# A nanobody against the helical face of a Corallococcus CdiI protein

A phenylalanine on one of the target's helices marked the site, with aliphatic side chains and several acidic residues nearby. The target was a CdiI immunity protein domain-containing protein from Corallococcus, possibly a single domain of it, and the binder was a nanobody of 112 residues. Nothing here was measured: every structure and every effect on binding was a prediction.

Target sequence: MSGLPPDDVLADYLAQELRPDANRAQGMLNVLASLRQGRRERWDVTGETWSLELNRARASIHSEVAIPGRSQDLPLEEFEDAIRSWLEFMELSRAH

Starting nanobody: EVQLVESGGGLVQAGGSLRLSCVASGIISYLHVSAWYRQPPGNERDWVATILAGVAEYADSVKGRFTVSRDNAKNTLYLQMNSLEPEDTATYYCWDRYRDIWGQGTLVTVSS

In silico complex, binder last:
Amino acid sequence: MSGLPPDDVLADYLAQELRPDANRAQGMLNVLASLRQGRRERWDVTGETWSLELNRARASIHSEVAIPGRSQDLPLEEFEDAIRSWLEFMELSRAH
Amino acid sequence: EVQLVESGGGLVQAGGSLRLSCVASGIISYLHVSAWYRQPPGNERDWVATILAGVAEYADSVKGRFTVSRDNAKNTLYLQMNSLEPEDTATYYCWDRYRDIWGQGTLVTVSS
């Protein structure tokens, strides 16, 4: 149990879903840009392990396999910051 | 302006342990990349470990011996160093990528 604020959900999502493939994280940044620019009002995806519900204000991350379900809701800007930080994290790891 | 201050360095015998601390004078988000680097005497600064949101990566030379962690309530980044070897002798620096700021460093000397 990590006890990290917020819950482990975001950390697990980053590590499991956006693994060392920068294309996944970059794809997510493109989605976030479309929301910010008003080209879409929401973006929802249900994967095997994780699902996301994004709108211009918030991101909701849900575990599809946990019982009881694990979820985290956070401002869209904080979610975007986490995605960008994850790319930086991967760049640092790859460089070494 | 946020400042980082490392502490916990010192002289230790091979096989020993130390825990380094990096205290920030202001709030550093756990959603920002934090890292430890080290500079052996007369050498370049080398990456040691990186942490983001509780997820950590380590240099091969320290994997399994060092653990990076964060106490968000205390604005403190830690490096637990176990099974220390003479080649771990270096000045250790913490780094906050978002602000691109470094601490002043803390010296670790590992004797045989």

Numbering ran sequentially along each chain, without an antibody scheme. At the start, the nanobody's Val33, Thr50, Leu52, Val55 and Glu57 gathered around that phenylalanine, Phe89. Each mutant was made from, and compared with, the best design so far, called the reference.

## CDR1 and the flanks of CDR2

After Y30R, the predicted affinity was much lower. Tyr30, in CDR1, had only grazed the target's Pro6 and Leu10, yet the arginine mutant could not be placed on the target with confidence. Such light contacts did not explain so large a loss.

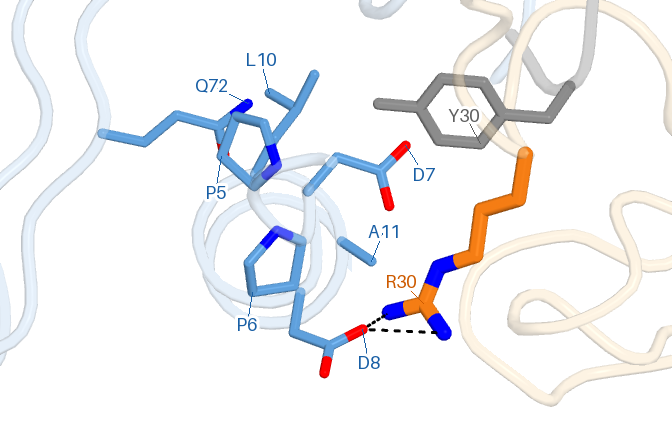
Y30R near the target's Pro6 and Leu10, with the old side chain gray, the new one orange and target residues blue. Here and below, any dashes link polar atoms that lie close in one sampled model; the text follows the consensus of the predictions, so the two can differ.

For A56T, in CDR2, the computed result was a gain over the reference. Alanine and threonine both just brushed the target's Phe89. Elsewhere, the nanobody's Leu31 gained packing on Glu78, while its Glu57 lost packing on Ser93. The benefit may have come from a small adjustment of the whole pose. Thr56 was carried forward.

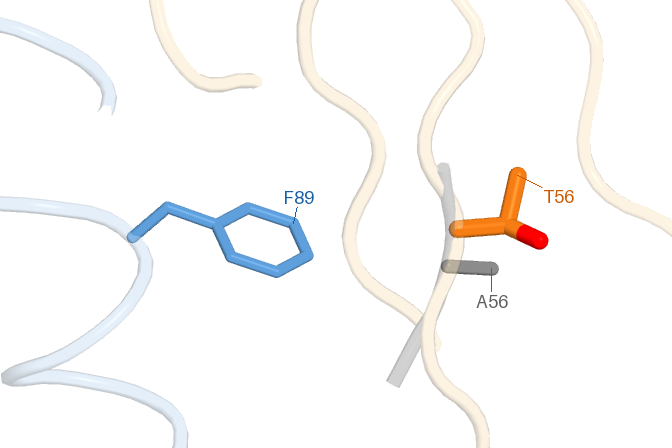
A56T beside the target's Phe89.

L31I came next, and modelled binding dropped sharply. Leu31, in CDR1, had packed on the target's Glu78 and made a backbone hydrogen bond to Ser85. With isoleucine, no reliable pose emerged. It is just as hydrophobic, but branches next to the backbone, so the position probably depended on shape.

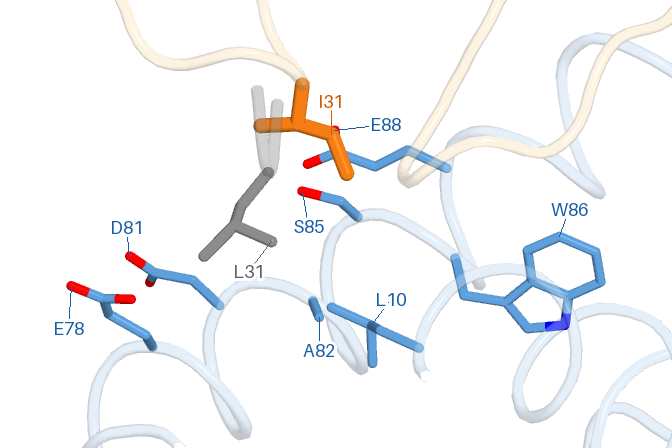
L31I laid onto the reference pose, with the target's Glu78, Ala82 and Ser85 among the residues drawn.

With L31G, the expected affinity was far lower, and the pose was again uncertain. Glycine removed the side chain that had lain against the target's Glu78, and may have loosened the backbone that bonded to Ser85. Both substitutions suggested that leucine's particular fit mattered.

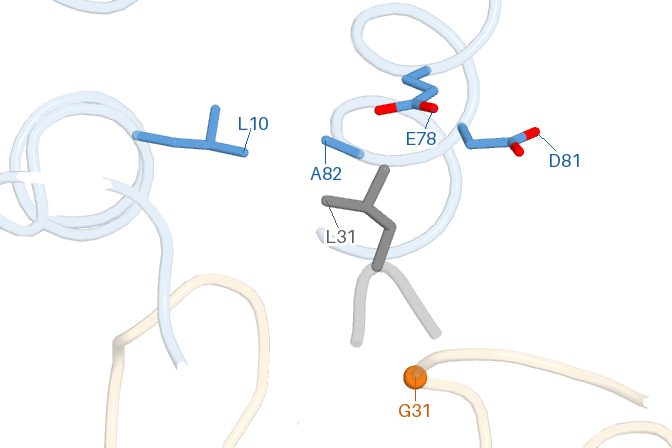
G31 of the L31G mutant laid onto the reference pose, near the target's Leu10, Glu78, Asp81 and Ala82.

The prediction for G54P was a large loss relative to the reference. Gly54, in CDR2, had made only glancing contact with the target's Leu4 and Ala11, and the mutant had no dependable pose. Proline restricts backbone angles and lacks an amide hydrogen, so it may have distorted the turn.

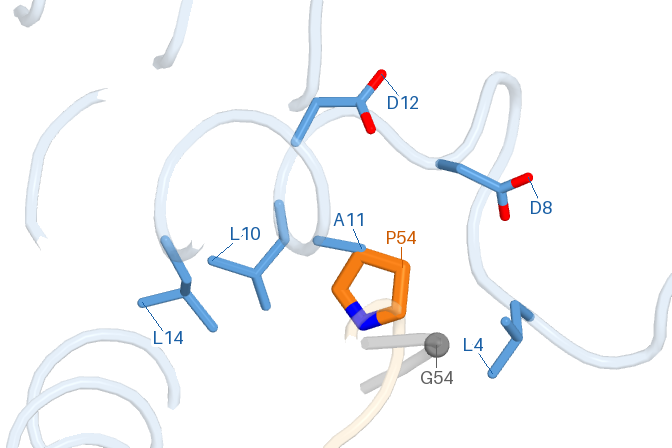
G54P laid onto the reference pose, near the target's Leu4, Asp8 and Ala11.

## CDR3 and the hydrophobic patch under CDR2

When R97N was tried, binding fell steeply in the model. Arg97, in CDR3, had packed against the target's Glu88 and formed a salt bridge with it. Asparagine is shorter and neutral, so it presumably lacked both the reach and the charge, and no convincing complex was found.

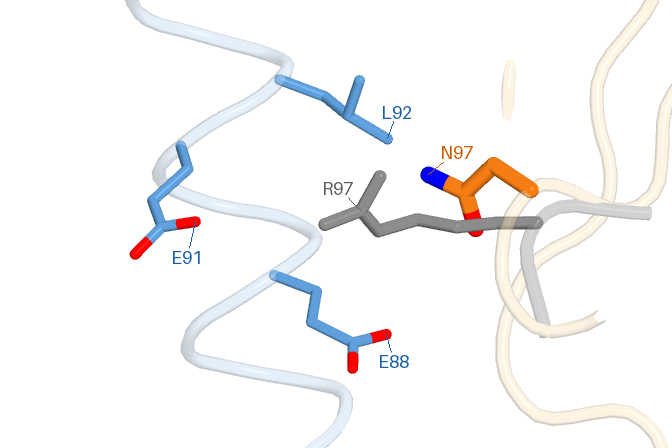
R97N laid onto the reference pose, facing the target's Glu88, Glu91 and Leu92.

After A53L, the predicted affinity was higher. Ala53, in CDR2, had scarcely reached the target's Leu10, Ala11 and Leu14, whereas leucine packed on Leu10 and Ala11. The larger side chain seemed to cover this hydrophobic patch well enough to offset the nanobody's Val55 losing its packing on Ala11 and Ala15. Leu53 joined the reference.

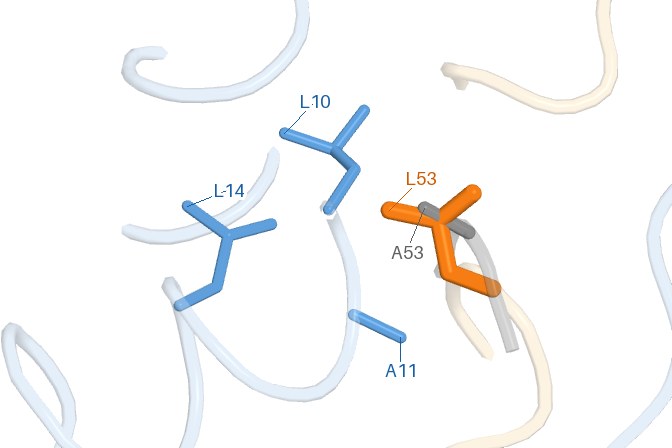
A53L beside the target's Leu10, Ala11 and Leu14.

For the neighboring L52Q, the computed result was a heavy loss. Leu52 had packed on the target's Ser85, Trp86 and Phe89, and the glutamine mutant gave no trustworthy pose. Burying a polar amide against those aromatic rings would probably cost hydration with little in return.

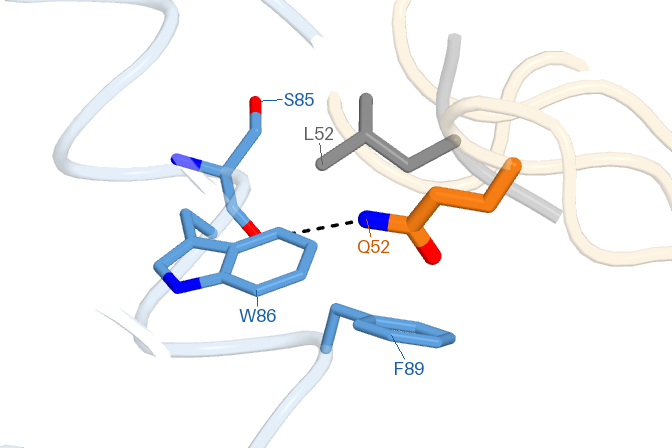
L52Q with the target's Ser85, Trp86 and Phe89.

## The acidic stretch and the CDR2 turn

Y98R was tried in CDR3, and modelled binding rose. Tyr98 had made no lasting contact with the target. Arginine formed salt bridges with the target's Asp81 and Glu88 and a hydrogen bond to Ser85. A long, positively charged side chain appeared well suited to acids spaced along one side of a helix, and Arg98 was kept.

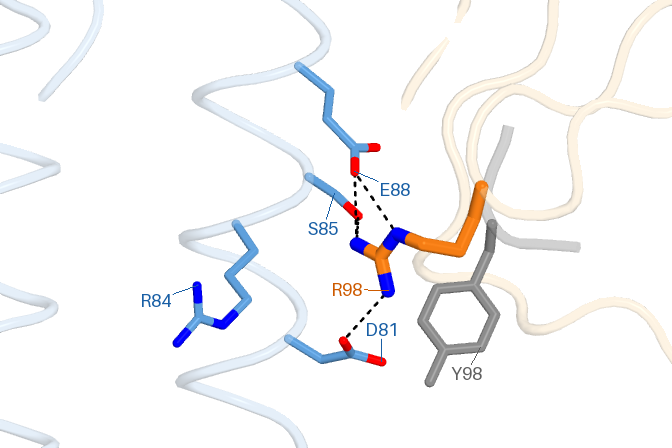
Y98R facing the target's Asp81, Arg84, Ser85 and Glu88.

With G54S, the expected affinity was higher. Gly54 by then had no persistent target contact, while serine lightly touched the target's Asp8 and Ala11, and the nanobody's Val55 regained its packing on Ala11. Serine may have steadied the turn without the severe constraint of proline. Ser54 was carried forward.

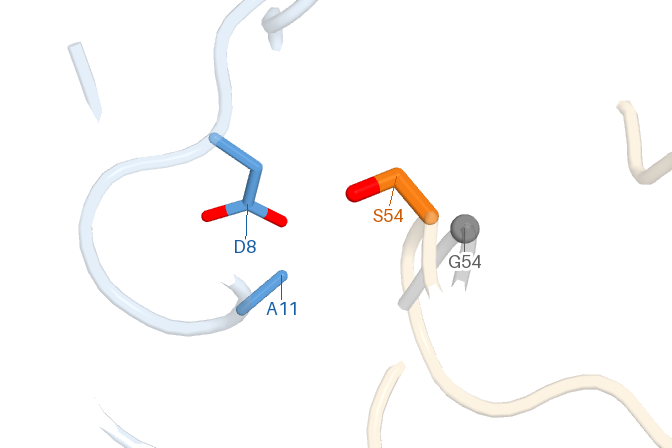
G54S near the target's Asp8 and Ala11.

The prediction for the reversion R98Y was a loss relative to the reference. Arg98 had held the target's Ser85 by a hydrogen bond and Glu88 by a salt bridge, and tyrosine made no steady contact in their place. The nanobody also lost hydrogen bonds from Tyr30 to Glu78 and from Glu57 to Ser93, along with the packing of Leu31 on Ala82. The arginine therefore seemed to help seat the wider interface.

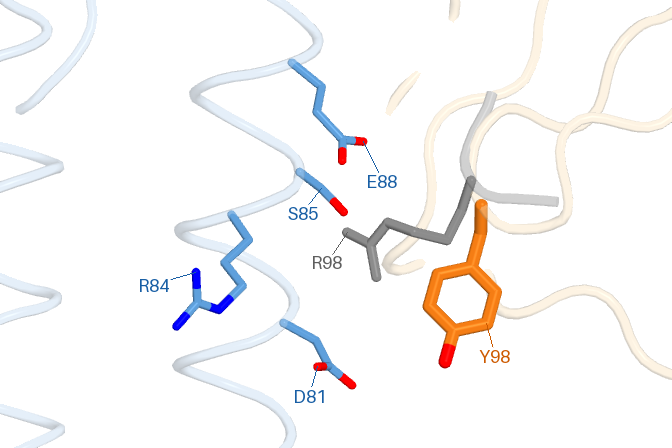
R98Y facing the target's Asp81, Arg84, Ser85 and Glu88.

When R98V was tried, binding dropped a long way in the model, and the pose could not be settled. Valine could not replace arginine's polar bonds to the target's Ser85 and Glu88. Tyrosine had not replaced them either, so the greater loss perhaps reflected an effect of the branched residue on the shape of CDR3.

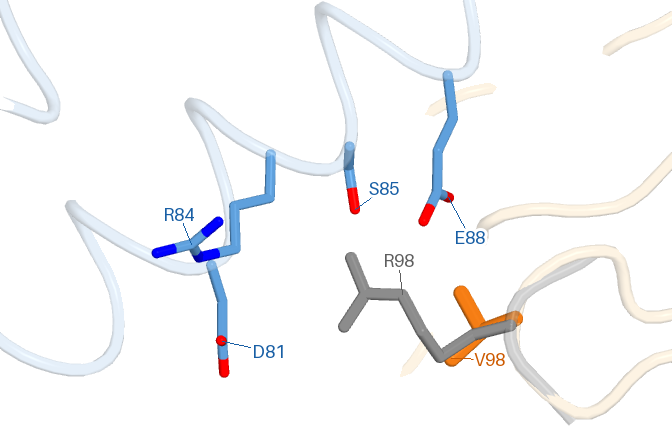
R98V laid onto the reference pose, opposite the target's Asp81, Arg84, Ser85 and Glu88.

## Around Ser85, Trp86 and Phe89

After L52P, the predicted affinity was much lower, with no credible pose. Proline could hardly reproduce leucine's reach to the target's Ser85, Trp86 and Phe89, and may also have bent the CDR2 backbone. Together with glutamine, it pointed to a need for an extended nonpolar side chain.

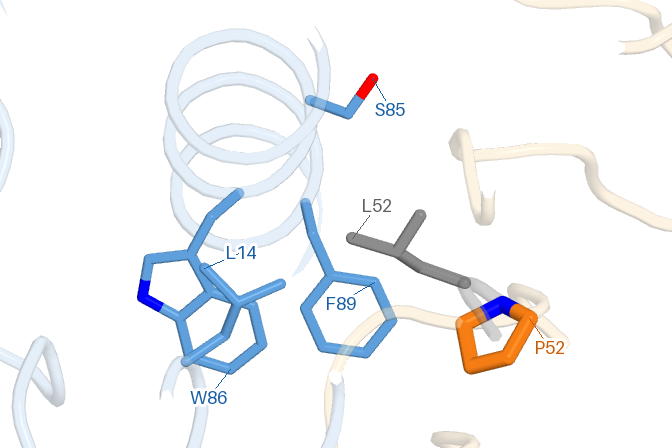
L52P laid onto the reference pose, near the target's Leu14, Ser85, Trp86 and Phe89.

For V55P, the computed result was a large loss. Val55, in CDR2, had packed across the target's Ala11, Trp86 and Phe89, and the mutant could not be positioned reliably. Proline is nonpolar and similar to valine in size, so its backbone constraint was the likelier cause.

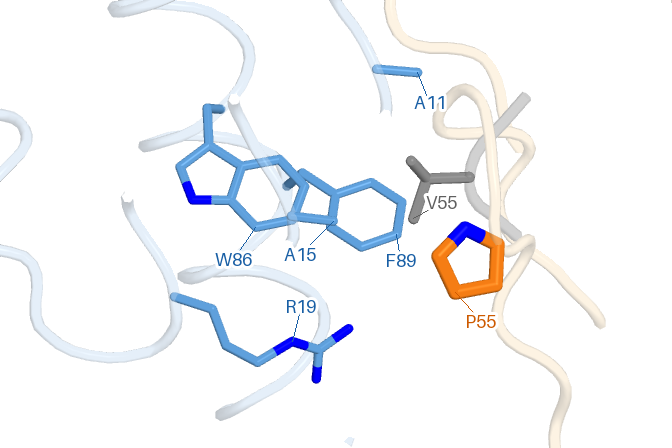
V55P laid onto the reference pose, with the target's Ala11, Ala15, Trp86 and Phe89 among the residues drawn.

H32S was tried in CDR1, and modelled binding held about steady. Histidine and serine both only skimmed the target's Ser85. The nanobody's Val55 gained packing on Ala15, while its Glu57 lost the hydrogen bond to Ser93 and its Arg98 the salt bridge to Glu88. The imidazole apparently contributed little, but with no clear gain the reference kept His32.

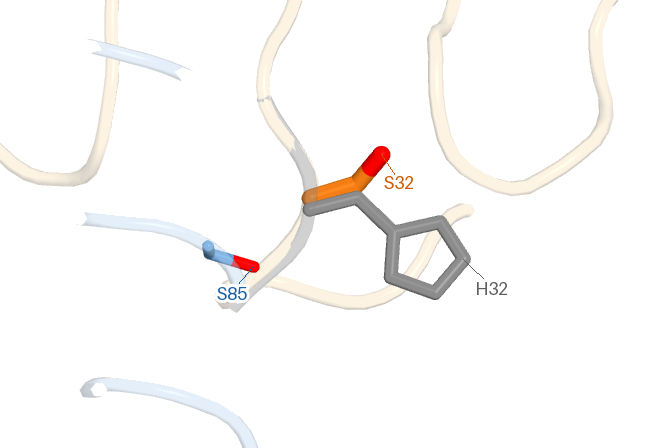
H32S beside the target's Ser85.

With V33T, the expected affinity was far lower. Val33, in CDR1, had packed on the target's Ser85 and Phe89. Threonine still packed on Phe89 and made a hydrogen bond to the backbone of Ser85, while the nanobody's Leu31 lost its packing on Ala82. The two side chains are nearly the same shape, so the new bond probably failed to repay the cost of burying a hydroxyl.

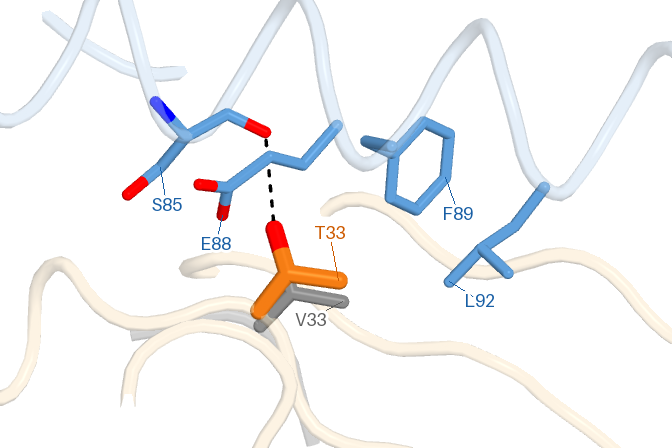
V33T with the target's Ser85, Glu88, Phe89 and Leu92.

## What the target wanted

The best design overall carried A53L, G54S, A56T and Y98R, and was predicted to bind far better than the starting nanobody, with a confidently modelled interface.

Final nanobody: EVQLVESGGGLVQAGGSLRLSCVASGIISYLHVSAWYRQPPGNERDWVATILLSVTEYADSVKGRFTVSRDNAKNTLYLQMNSLEPEDTATYYCWDRRRDIWGQGTLVTVSS

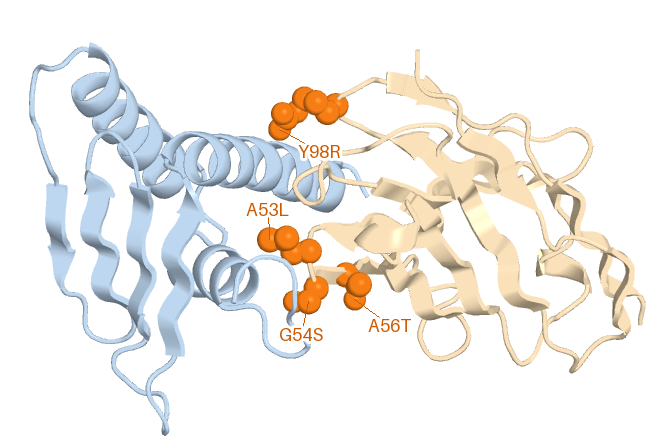
The final complex, with the target pale blue, the nanobody pale orange and the side chains that differed from the start as orange spheres.

The predictions favored a nonpolar core: the nanobody's Val33, Leu52 and Val55 against the target's Phe89, with Leu52 and Val55 also on Trp86, and Leu53 covering Leu10 and Ala11. In CDR1, they favored Leu31, packed on Glu78 and Ala82 with its backbone bonded to Ser85, and Tyr30, which ended up hydrogen-bonded to Glu78. Small polar residues suited nanobody positions 54 and 56, and position 32 tolerated serine.

Along the acidic stretch, they favored long, positively charged side chains. In the final model, the nanobody's Arg97 packed on Glu88 and paired with Glu91, while Arg98 bonded to Ser85 and Glu88. The nanobody's Trp47 on His96, Trp95 on Leu92, Thr50 on Phe89, and Glu57 on Phe89 and Ser93 completed the interface but were never varied.

The changes to avoid in the nanobody, on these predictions, were polar groups at 33 or 52, proline at 52, 54 or 55, isoleucine or glycine at 31, arginine at 30, and neutral replacements for either of those CDR3 arginines.